The starting design is a 63-residue minibinder that rests two helices against an acyl-CoA synthetase from Actinomycetes (the sequence shown may be just one domain). Every structure and outcome here is computed, and none comes from a binding measurement.

Target: MFRKKELIINAAGKNMSPVNIEGKLKSASPLIGQACVFGDRRPYNVALIVLDPDAADTYAAAHGLADGSPATLVADPALQAVIAEAVERANGQLSRVEQVKHYRLLADEWLPDSDELTPTMKLKRRAVAEKYASVIDEVYSESSP

Starting binder: SNPNDTPEEKALKRRMKREIYRAYVRVLMALVRANPGKSEEEQMDVYRPLLRAYKRAMRAVDQ

Structure prediction before any mutation:
């Protein structure tokens, strides 16, 4: 029996695995360190994305970004384009109902044994949903219903 | 991190935290490979010393 916290049932009643969708996102670019997908009782899926610390440092060095802070990196238009392309690649491997329609690239860092990750770097989905509730609502409000 | 840090202090702390993060992930992956088939609880007993060292190092950077 699958645990309810590992399942999205969208507004149309379609069942999906957020873990599968998150895996496709992370596989699409080394810059995507973590992704948390939401869509339960919603018309489509959205994601919160944070950068992988090592890949972010490599990117900053390769692109001459002297301030390698997460805030500087997520504001970089070229990095934003890499993430957008990665999300498109991931969506190409997903069914239409699974696809991530909107996302937010966060300046936050999700570290081992934190509010967002266990010591083995597994996602604390419920905790992320609670902590980022307003951000998730903003991501949904950016699209026309 | 400390909001009163200068940009230089923030950058130094970020570099130090990156090194601590890299070390943690490297050792964690090595422990995972060395202990196949362990349950979640058994894995935590194996990883606990690593986690303690990681948390101590991270606190030292943040003060």
């Amino acid at each position: 029996m699958f645990r309810k916290k590992e399942l999205i049932i969208n507004a149309a009643g379609k069942n999906m695995s957020p873990v599968n969708i998150e895996g496709k996102l992370k596989s699409a670019s080394p810059l995507i360190g973590q992704a948390c997908v939401f869509g339960d009782r919603r018309p489509y899926n959205v994601a919160l994305i944070v950068l992988d610390p090592d890949a972010a440092d490599t990117y900053a060095a390769a692109h001459g970004l002297a301030d390698g802070s997460p805030a500087t990196l997520v504001a970089d238009p070229a990095l934003q384009a890499v993430i957008a392309e990665a999300v498109e690649r991931a969506n190409g491997q997903l069914s239409r109902v699974e696809q991530v329609k909107h996302y937010r690239l966060l300046a936050d860092e999700w570290l081992p044994d934190s509010d967002e990750l266990t010591p083995t770097m597994k996602l604390k989905r419920r905790a992320v949903a609670e902590k980022y509730a307003s951000v998730i609502d903003e991501v949904y409000s950016e699209s026309s219903p | 991190s400390n909001p009163n840090d200068t940009p230089e202090e923030k950058a130094l702390k970020r570099r130090m935290k990156r090194e601590i993060y890299r070390a943690y992930v490297r050792v964690l992956m090595a422990l995972v490979r060395a202990n196949p088939g362990k349950s979640e609880e058994e894995q935590m007993d194996v990883y606990r010393p690593l986690l303690r060292a990681y948390k101590r190092a991270m606190r030292a950077v943040d003060q």

The site is mostly loops, mixing acidic residues with prolines. On the binder's first helix, R14 pairs with target D67, R18 with D57 and E109, and R22 with D54 and D57. Binder Y21, Y24, V25 and L28 cover target P53, P112 and the P119 to M121 stretch. From the second helix, M44, Y47, L51 and Y54 lean on the same region, while K55 pairs with target D113.

R14N ranks lower than the starting design. The binder's arginine forms a salt bridge with target D67 and lies against G68 and S69. Asparagine only grazes D67, probably because it is too short, and it has no charge to offer.

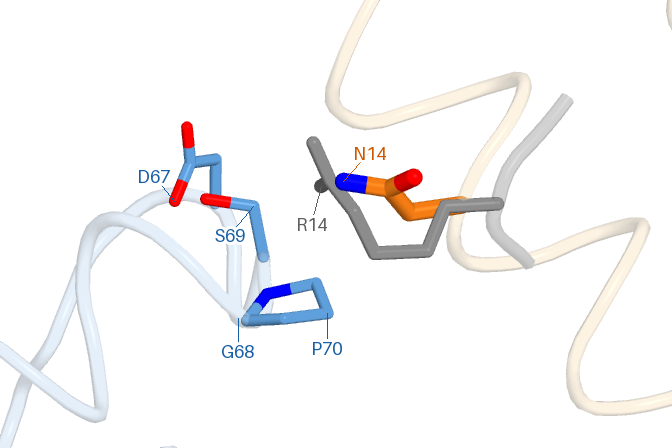
Binder R14N with target D67, G68, S69 and P70, showing the old side chain in gray, the new one in orange and target residues in blue. These views use one predicted model apiece and draw its polar contacts as dashes; the discussion ignores those that don't recur across predictions.

R14E is a large predicted loss. With the arginine's link to target D67 gone, the binder cannot be placed reliably at all. Repulsion between glutamate and that aspartate is a plausible cause.

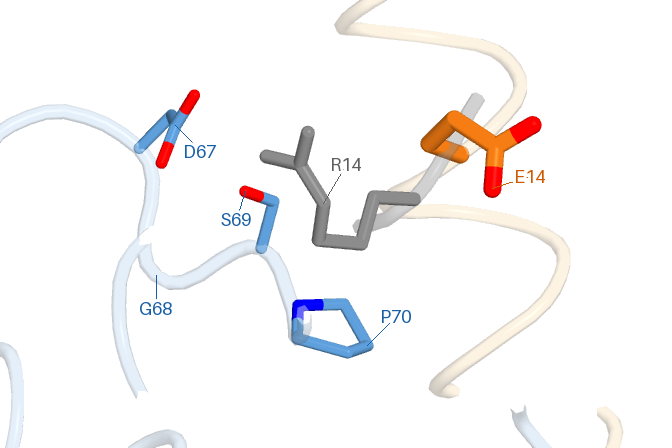
Binder R14E beside target D67 to P70.

With R22M, the ranking is essentially unchanged. Methionine still rests against target D54 but gives up the salt bridges to D54 and D57, which suggests they add little. The starting design remains the current lead.

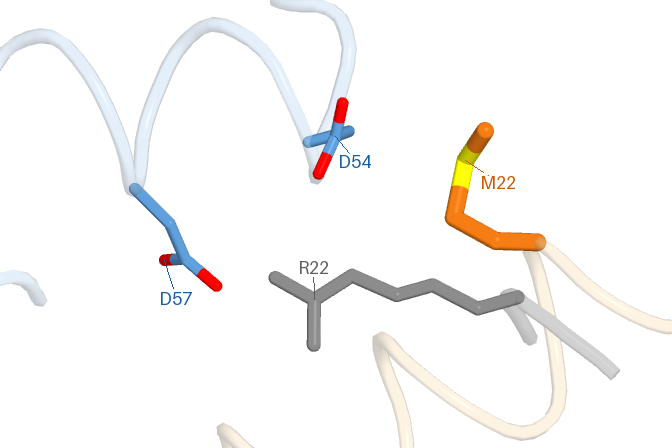
Binder R22M with target D54 and D57.

V25W makes a poorer predicted binder. Valine and tryptophan both sit against target M121, so the contacts do not explain the drop, although the large ring may be awkward to accommodate.

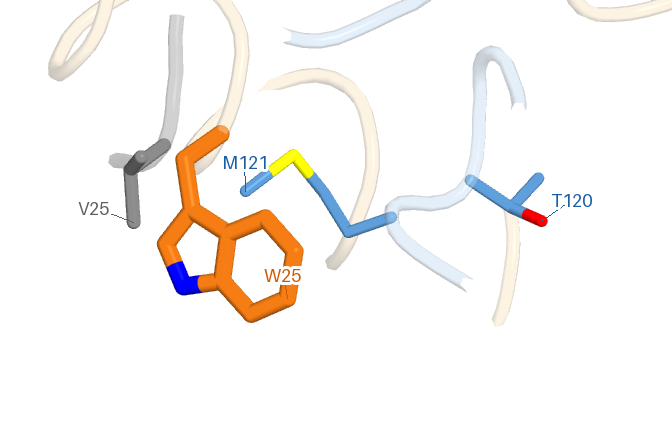
Binder V25W near target T120 and M121.

A11I ranks higher and becomes the current lead. On the first helix, alanine makes no consistent contact, whereas isoleucine just reaches target A66. A little extra nonpolar contact may help, though so light a touch is thin evidence.

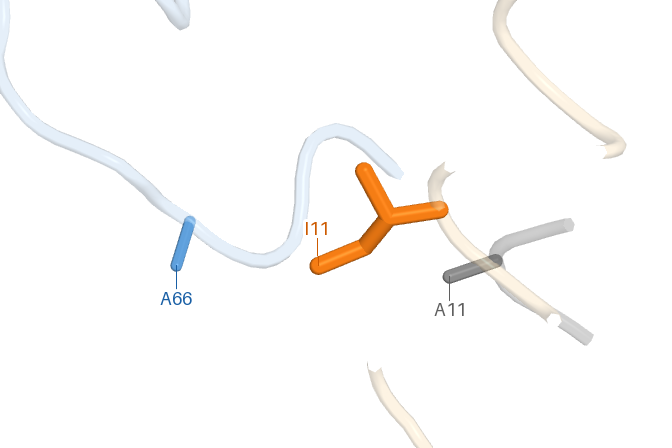
Binder A11I next to target A66.

Added to that lead, R18Y is predicted to be very harmful. Arginine bridges target D57 and E109 and hydrogen bonds to the P53 backbone. Tyrosine stays against P53 and hydrogen bonds to E109, but both salt bridges disappear. Binder R14 also loses its bridge to D67, despite new contacts from I11 to target D67 and from R14 to the G68 backbone. A neutral ring seems a poor replacement for a cation between two acids.

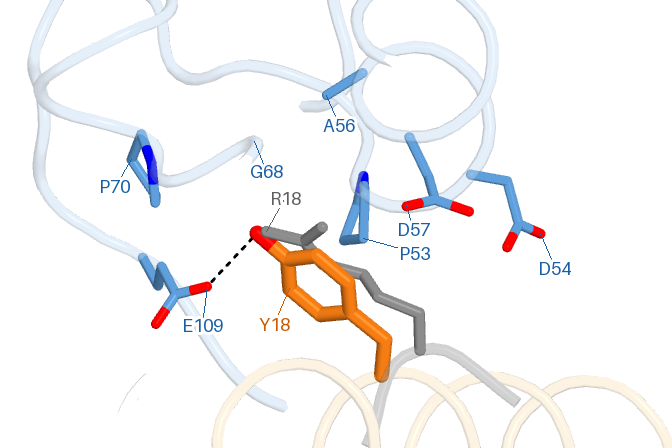
Binder R18Y among target residues including P53, D57 and E109.

R14K ranks far below the current lead. Lysine keeps the positive charge yet holds none of arginine's contacts with target D67, G68 and S69. Together with the asparagine and glutamate results, this suggests that the loop needs arginine's reach and broad guanidinium group as well as its charge.

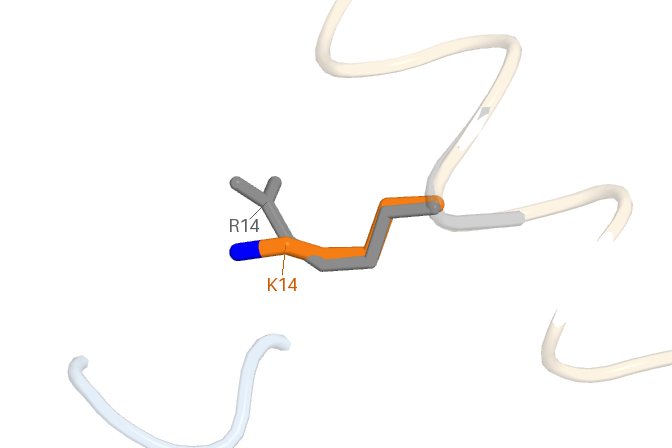
Binder R14K, with the old binder superimposed on the new pose.

On the second helix, Y54S brings a large predicted loss. Tyrosine lies against target P112, and with serine the complex has no dependable arrangement. Aromatic rings often pack well on proline, and serine has little surface to offer instead.

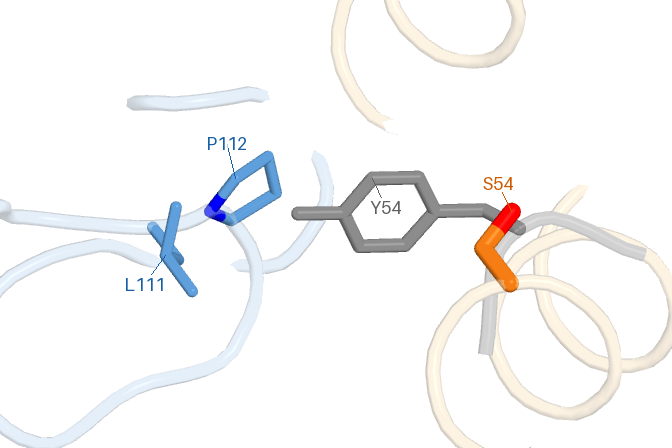
Binder Y54S with target L111 and P112.

Y54N is also a much poorer predicted binder. Asparagine drops the contact with target P112 and finds no lasting alternative, so a somewhat larger polar group apparently cannot replace the ring either.

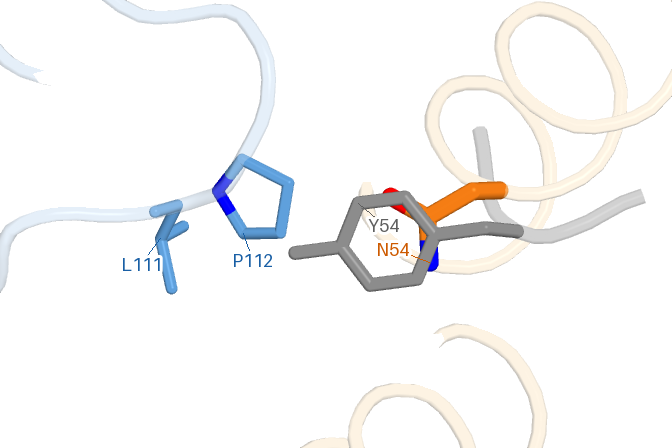
Binder Y54N with target L111 and P112.

Y21M and E40Q together rank lower. Binder Y21 hydrogen bonds to target D52 and touches P53, P112 and M121, while methionine keeps only the prolines. On the second helix, glutamine loses E40's faint contacts with target T118, T120 and K122. Elsewhere, binder I11 gains contact with D67. Losing the tyrosine's ring and hydroxyl is a plausible cause, but the two substitutions cannot be separated here.

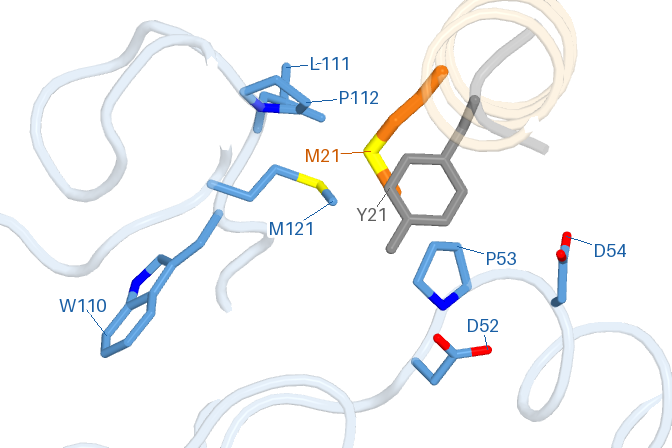
Binder Y21M among target residues including D52, P53, P112 and M121.

K55E is predicted to be harmful. Lysine lies along target D113, pairing with its carboxylate and hydrogen bonding to its backbone. Glutamate replaces all this with a nearby negative charge, which probably repels the aspartate.

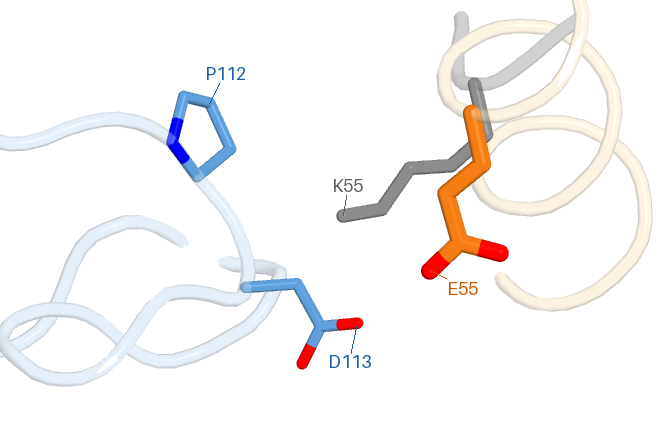
Binder K55E beside target P112 and D113.

Y54V ranks far lower. Without tyrosine against target P112, the binder again has no reliable placement. Since valine is nonpolar, hydrophobicity alone seems insufficient, and all three replacements point to the ring's size and flat face.

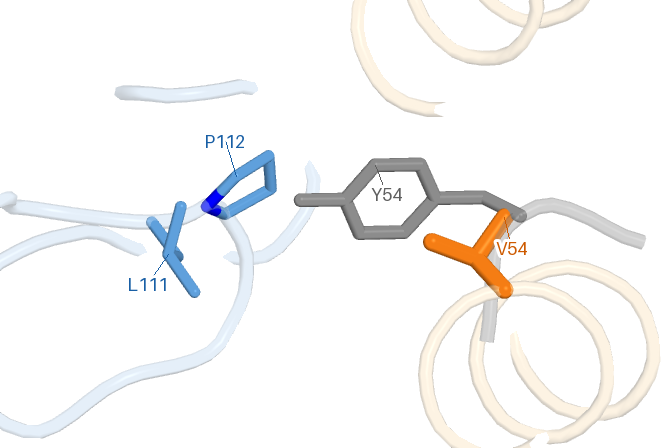
Binder Y54V with target L111 and P112.

V25K is a predicted gain and joins A11I in the current lead. Lysine preserves the contact with target M121 and adds a salt bridge to D52. Its flexible carbon chain can apparently do valine's packing while its amine reaches an acid, something tryptophan does not offer. Binder Y21 also settles against target D52 and D54, and I11 against D67.

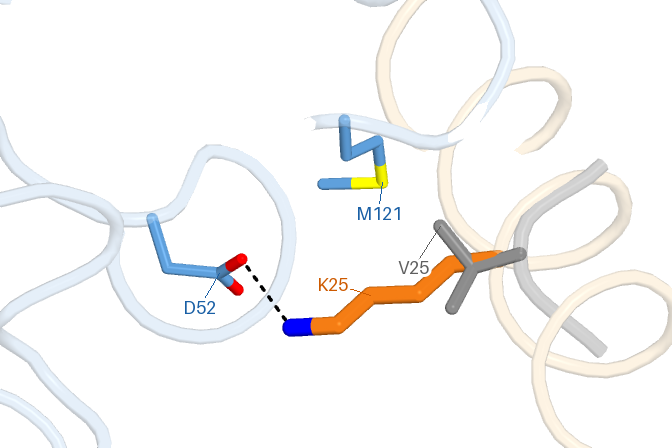
Binder V25K with target D52 and M121.

P36K is predicted to be harmless but no improvement, and is not kept. Neither residue in this binder loop engages the target consistently, which may be why it matters so little. Binder E40 loses contact with target T120 at no apparent cost.

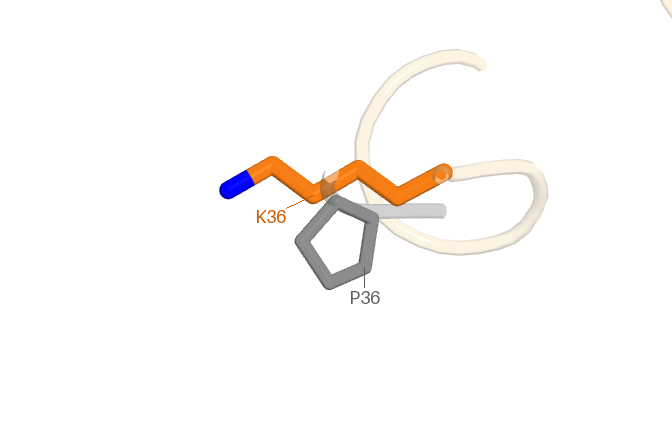
Close-up of binder P36K.

R22K with Y47V gives a better predicted binder, and both enter the current lead. At position 22, lysine rests on target D54, just as arginine does in the preceding lead. Valine only brushes target P119 and T120, where tyrosine sat against T120. Meanwhile, binder E40 trades its T120 contact for a salt bridge with target K122, and K55 gains packing against D113. A small resettling of the second helix may explain the gain, but neither substitution can be credited alone.

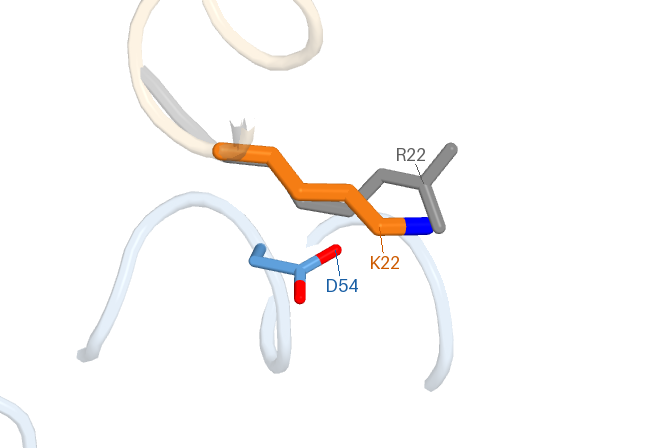
Binder R22K next to target D54.

Combining R15E with L51Y produces a predicted loss. Glutamate gives up R15's slight contact with target D57, while tyrosine keeps leucine's contacts with D113 and P119 and adds a hydrogen bond to D113. Binder Y21 gains target L111, and K22 gains P53 and a bridge to D57, but I11, R14 and R18 lose packing against D67, G68 and D57, respectively. Either added negative charge near an acidic patch or added bulk at position 51 could be responsible.

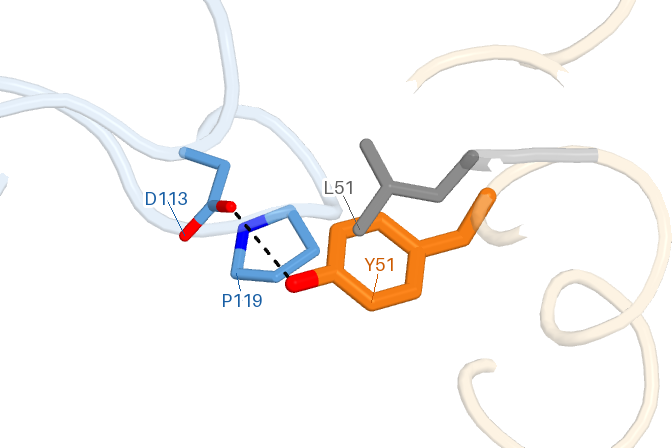
Binder L51Y with target D113 and P119.

The best design overall carries A11I, R22K, V25K and Y47V. It ranks far higher than the start, and its interface is predicted with confidence.

Final binder: SNPNDTPEEKILKRRMKREIYKAYKRVLMALVRANPGKSEEEQMDVVRPLLRAYKRAMRAVDQ

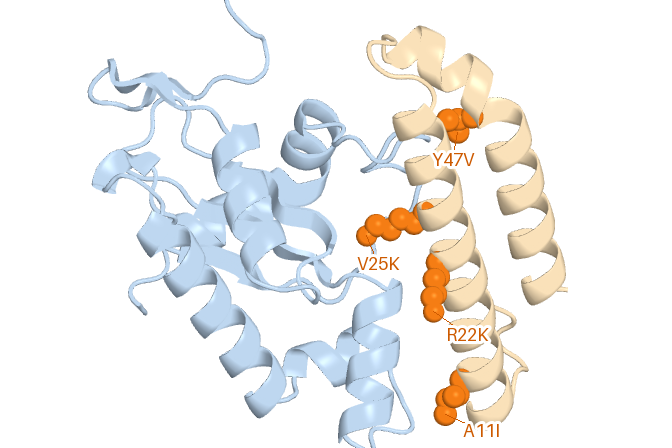
The final complex, with the target in pale blue, the binder in pale orange and side chains that differ from the start as orange spheres.

For this target, the predictions favor positive side chains facing the acids, around aromatic packing on the prolines. The strongest preferences are for binder R14 at target D67, R18 between D57 and E109, and Y54 on P112. Lysine is favored at binder position 25, where it serves both D52 and M121, and at 55, facing D113. Isoleucine is preferred to alanine at 11.

Binder Y21 looks worth keeping, though it is only changed alongside another residue. Y24, L28, M44 and L51 supply further modelled packing, and E40 pairs with target K122, but none is tested alone. Position 22 appears tolerant, and K22 with V47 is favored as a pair. The predictions argue against acids at binder positions 14 and 55, even lysine or asparagine at 14, tyrosine at 18, tryptophan at 25, and small side chains at 54.